How can a small protein hold on to a surface that mixes oily rings, charged side chains and exposed backbone? It has to cover the greasy patches while giving the polar groups partners to replace the water they lose. That was the problem posed by this site on a beta-glucosidase from birds (Neognathae).

The target sequence, possibly a single domain of the enzyme: MENYTMEGRTYRYYGQEAPLYPFGYGLSYTTFQYRDLVLSPPALPVCANLSVSVVLENTGQRDGEEVVQLYLRWEQSSVPVPRWQLVAFRRVAVLAGRETKLSFQVVAEQRAIWAQDWHLEPGTFTLFVGGQQPGQQMRVPSEVLSARFTVTGAARPLRGC

The starting design, an 82-residue minibinder: MKLFILKAGGVPFPIKEYEDEDYVLFQAFAYTNDKEKAEKLAEKLIEIYEEKGYEVINVAPEDDDDSGSITVFVLAIKKKKQ

All structures and binding effects here were computed, and it would take experiments to confirm them. Each trial mutated the working design, meaning the best binder up to that point.

## Trial 1

We began with Y to F at position 18, E to D at 43, S to T at 69 and F to L at 73. The binder's Y18, E43 and F73 had touched target A88, M6 and P82, respectively, while S69 had no regular partner.

Predicted binding was stronger, and this became the working design. The binder shifted, settling F18 among target L86, V87, F89 and Q110. D43 formed a salt bridge with target R12, and L73 met P82 and W84. Losing a hydroxyl may have suited the ring to its largely oily surroundings, though no mutation was tested alone.

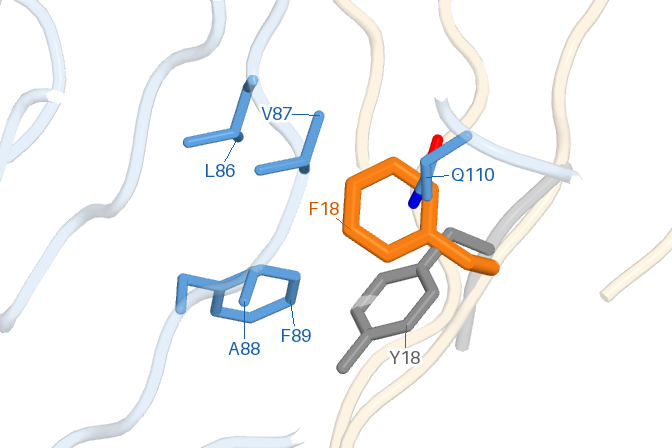
Y to F at position 18 beside target L86, V87, F89 and Q110, with the old side chain gray, the new one orange and the target's residues blue. Each close-up shows one of several predicted models, with close polar atoms joined by dashes; the description keeps to bonds found in a majority of the models.

## Trial 2

Next came T to F at position 71, where threonine rested against target P82. Predicted binding hardly changed, so threonine stayed. The ring also reached target P80 and V81, but touching more surface brought no evident benefit.

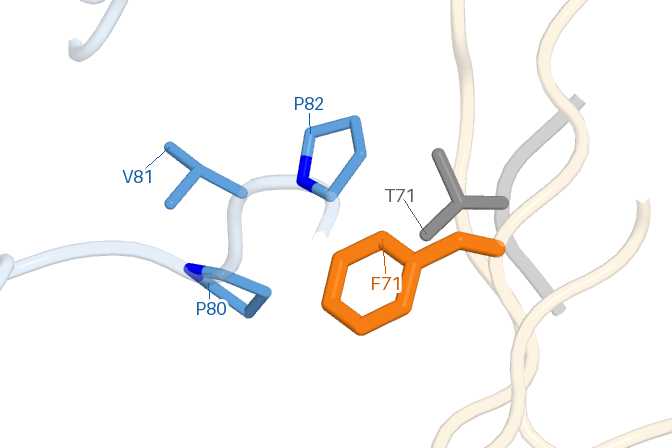
T to F at position 71, beside target P80, V81 and P82.

## Trial 3

K to E at position 16 reversed a charge. The lysine had hydrogen-bonded to target Q85 and the backbone of Q110 and A112, while lying against W118.

Binding was predicted to be much weaker, and the binder could not be placed reliably. Lysine can donate hydrogen bonds to carbonyl oxygens and charged glutamate cannot, which probably explained the loss.

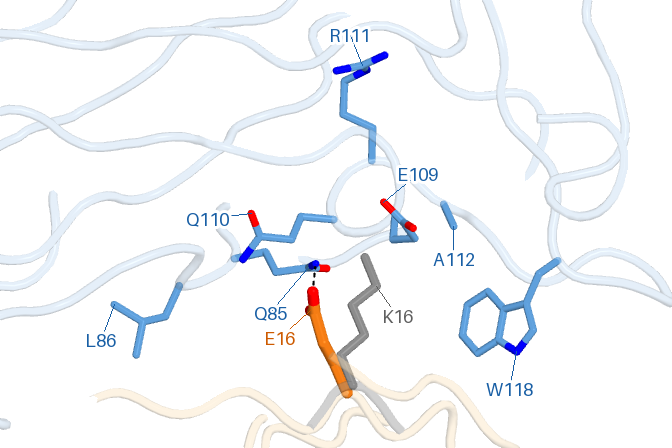
K to E at position 16, near target Q85, Q110, A112 and W118.

## Trial 4

This trial combined Q to M at position 27, A to F at 42, D to Q at 43 and V to Y at 59. Q27 had hydrogen-bonded to the backbone of target L86, D43 had paired with R12, and V59 had touched Y11.

Predicted binding came out far weaker. The hydrogen bond and salt bridge vanished, and Y59 met target M6 as the binder moved. Lost polar pairings and added bulk may both have contributed.

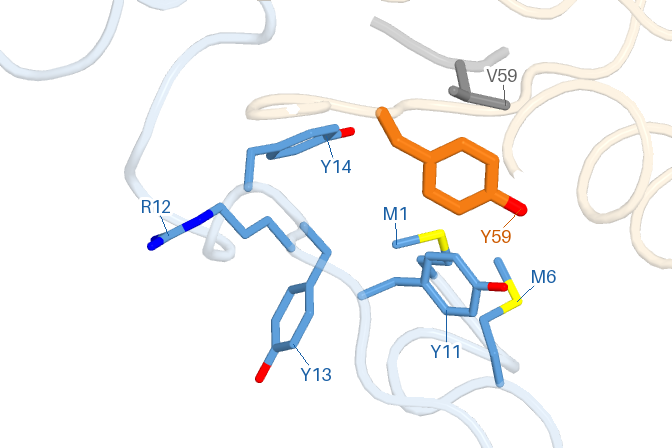
V to Y at position 59, near target M6, Y11 and Y13.

## Trial 5

Here we had L to G at position 3, K to G at 16, A to R at 42 and E to T at 55. L3 had touched target E109, W118 and L158, and K16 had made the hydrogen bonds we saw earlier.

The prediction was for much weaker binding, with no dependable placement. The glycines removed interface side chains and may also have loosened their strands.

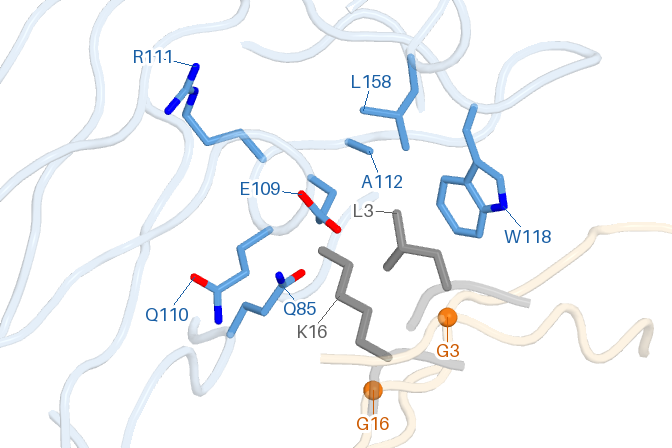
K to G at position 16 and L to G at 3, near target Q85, E109 and W118.

## Trial 6

I to L at position 57 came with V to I at 59 and I to V at 77. I57 had touched target F23, and V59 target Y11.

Predicted binding stayed level, and the working design stood. L57 moved to target Y21 and P22, V77 reached P22, and I59 only grazed R12 and Y13. Gains and losses perhaps cancelled.

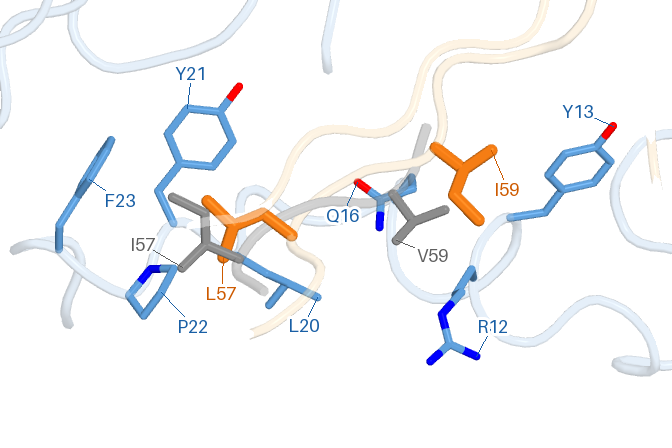
I to L at position 57 and V to I at 59, near target R12, Y13, Y21 and P22.

## Trial 7

The mutations were I to M at position 15, Y to H at 23, L to Y at 25 and E to L at 62. Binder Y23 and L25 had shared target F89, I15 had brushed W118, and E62 had paired with R83.

Modelled binding was weaker. Although binder Y25 gained a hydrogen bond to the backbone of target A88, leucine at 62 could not keep the salt bridge, one plausible cost.

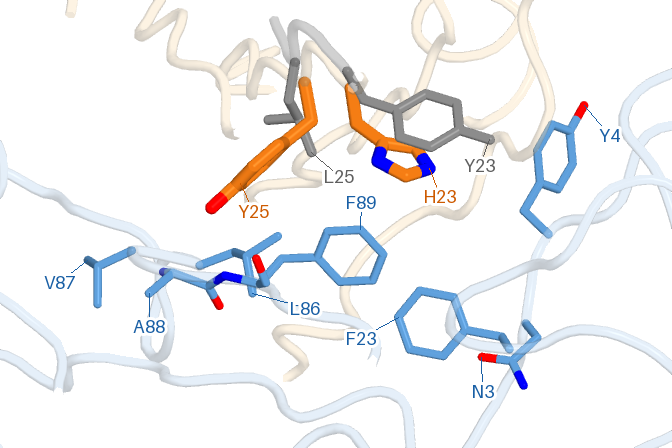
L to Y at position 25 and Y to H at 23, near target L86, A88 and F89.

## Trial 8

P to L at position 14 replaced a residue lying against target W114 and W118. This made predicted binding much weaker. Leucine kept only W118, and binder K16 lost its bonds to target Q85 and A112. Proline's compact ring probably fitted the tryptophans and helped position the nearby lysine.

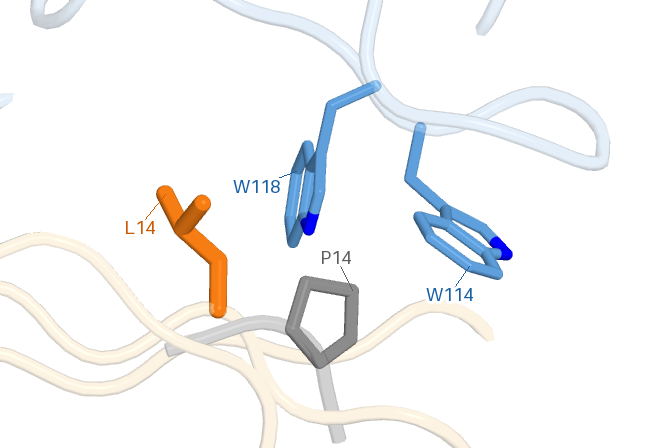
P to L at position 14, beside target W114 and W118.

## Trial 9

P to A at position 14 was joined by A to I at 42 and E to I at 50. Only the proline had steady partners, the target's tryptophans.

Much weaker binding was predicted. Alanine also lost target W114, suggesting that leucine's bulk had not been the whole problem, although the other mutations could have contributed.

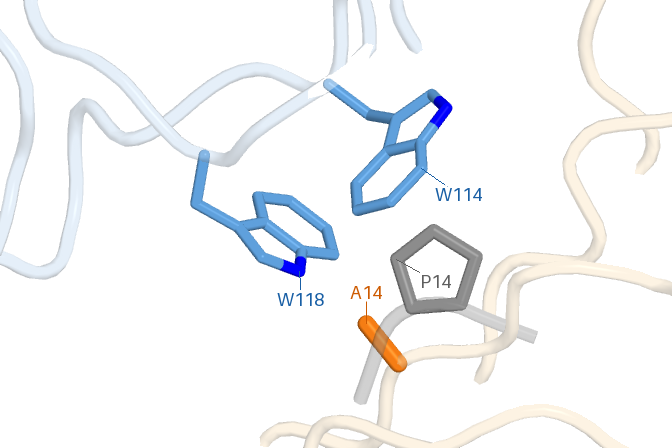
P to A at position 14, beside target W114 and W118.

## Trial 10

Now I to L at position 57, against target F23, was tried alone. Predicted binding was essentially unchanged, and isoleucine remained. Leucine kept the same partner, so either shape seemed acceptable.

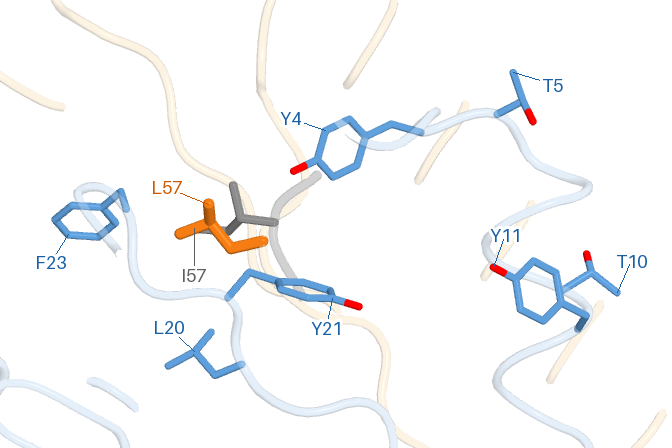
I to L at position 57, near target Y21 and F23.

## Trial 11

L to M at position 25 accompanied P to I at 61 and E to D at 62. L25 had touched target L86 and F89, E62 had engaged R83, and P61 had lacked a lasting contact.

Predicted binding grew stronger, and all three were carried forward. M25 additionally reached target F23 and Q69, D62 kept the salt bridge, and I61 made a backbone-to-backbone hydrogen bond with target Y13. Replacing proline frees a backbone NH, which may have helped the strands pair, but methionine's flexible reach could also have mattered.

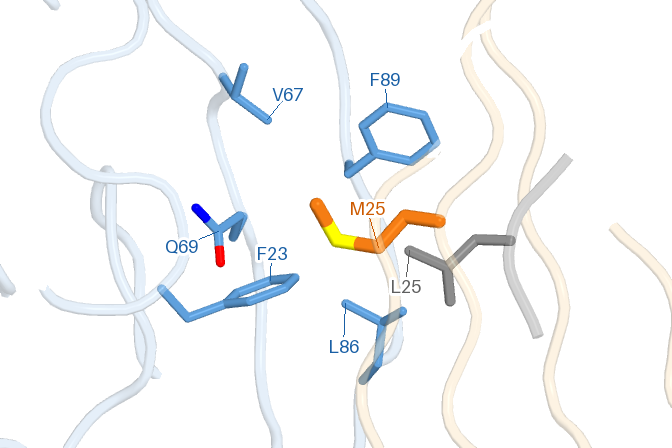
L to M at position 25, among target F23, Q69, L86 and F89.

## Trial 12

N to D at position 58 altered a residue that touched target F23 and hydrogen-bonded to the backbone of G24. The computed binding was stronger, so aspartate entered the working design. It kept both contacts and added a salt bridge to target R12, the likely benefit of adding charge with little change in shape.

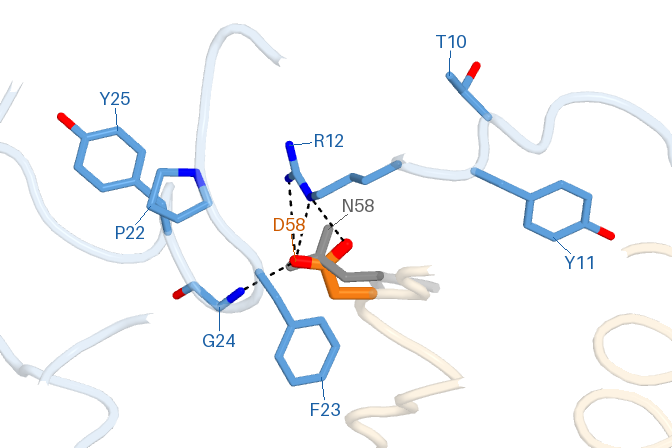
N to D at position 58, near target R12, F23 and G24.

## Trial 13

Then came M to F at position 25, K to M at 35, A to Y at 42 and L to I at 73. By now M25 and L73 both touched target F23 and L86, while K35 met Y13 and A42 met Y11.

Predicted binding turned far weaker. Positions 25 and 73 both lost target F23, and 35 and 42 left their tyrosines. The new shapes probably fitted poorly, though their effects could not be separated.

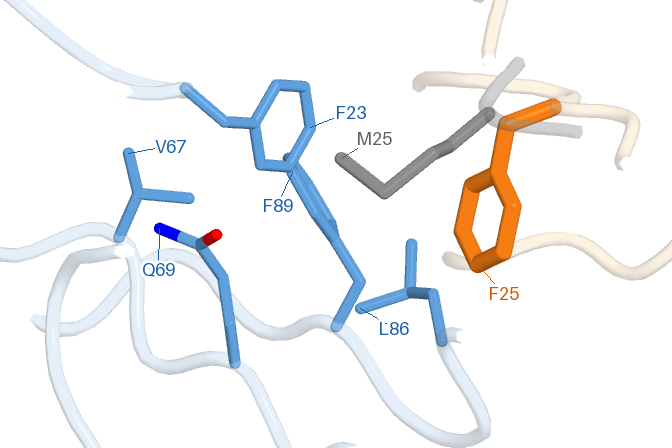
M to F at position 25, among target F23, Q69, L86 and F89.

## Trial 14

V to I at position 24 enlarged a residue that only skimmed target F89. It made no appreciable difference to predicted binding and was not kept. Isoleucine was just as peripheral, presumably the reason.

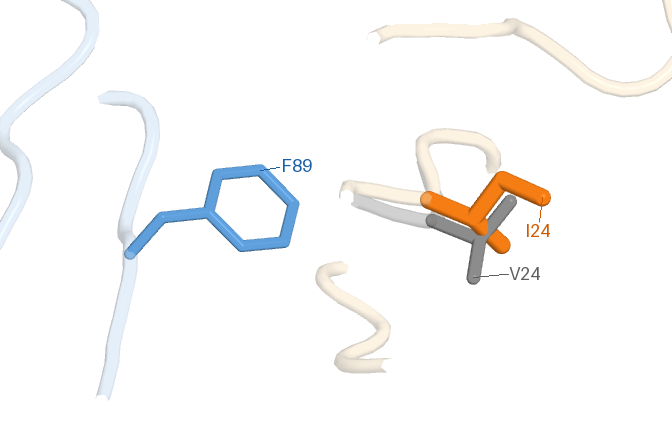
V to I at position 24, near target F89.

## Trial 15

This set was L to I at position 3, P to G at 14, D to E at 43 and K to R at 44. L3 had touched target E109 and W118, P14 had met W114 and W118, and D43 had hydrogen-bonded to Y11.

Binding was weaker in the prediction. I3 lost target E109, while G14 and E43 barely reached their partners. Looser packing on the tryptophans may again have played a part.

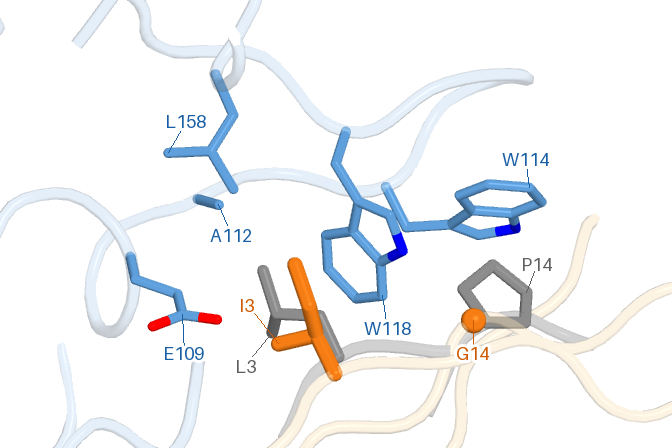
L to I at position 3 and P to G at 14, near target E109, W114 and W118.

## Trial 16

I to S at position 15 was combined with Q to E at 27 and K to R at 35. Q27 had hydrogen-bonded to the backbone of target W84 and L86, I15 had grazed W118, and K35 had touched Y13.

The result was weaker predicted binding. E27 lost the W84 bond, possibly because it lacked glutamine's donor group. Binder K16 also traded its usual backbone partners for other contacts.

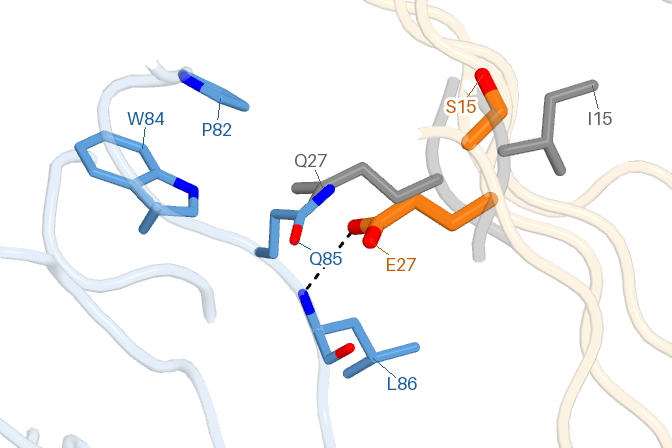
Q to E at position 27 and I to S at 15, with target W84, Q85 and L86.

## Trial 17

E to K at position 36 reversed the charge of a helix residue with no stable target contact. Predicted binding held steady, and glutamate stayed. Lysine found no partner either, which likely explained the indifference.

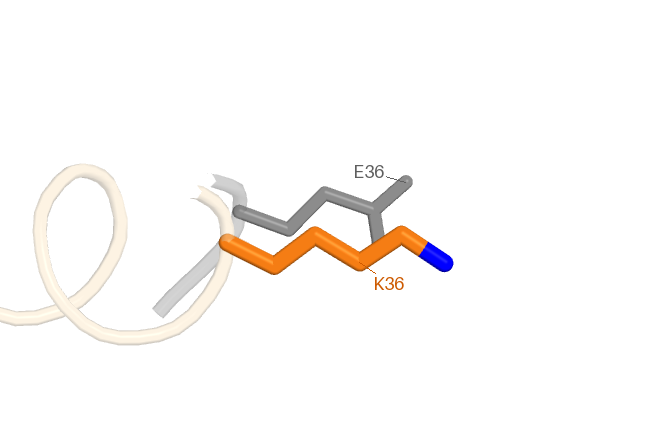
E to K at position 36, with no target residue near enough to draw.

## What the target wanted

The best design came from trial 12 and included the mutations of trials 1 and 11. Its predicted binding was much stronger than the starting design's.

Its sequence: MKLFILKAGGVPFPIKEFEDEDYVMFQAFAYTNDKEKAEKLADKLIEIYEEKGYEVIDVAIDDDDDSGTITVLVLAIKKKKQ

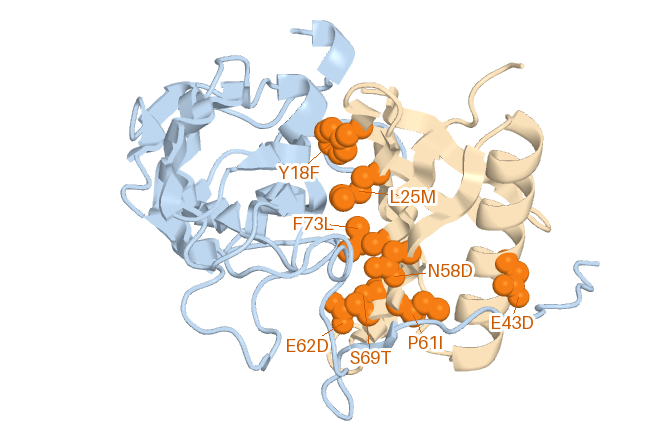
The final complex, with the target pale blue, the binder pale orange and side chains that differ from the start as orange spheres.

The predictions favored proline at binder position 14 against the target's tryptophans, lysine at 16 donating hydrogen bonds, and aspartate at 58 beside target R12. Single mutations supported each of these.

Less directly, they favored oily side chains at 18, 25 and 73 around target L86, glutamine at 27 facing the target's backbone, a residue able to pair strands at 61, and an acid at 62 near target R83. They argued against replacing P14 or K16 and, more tentatively, against aromatic rings at 25 or swaps that left the target's polar groups without partners.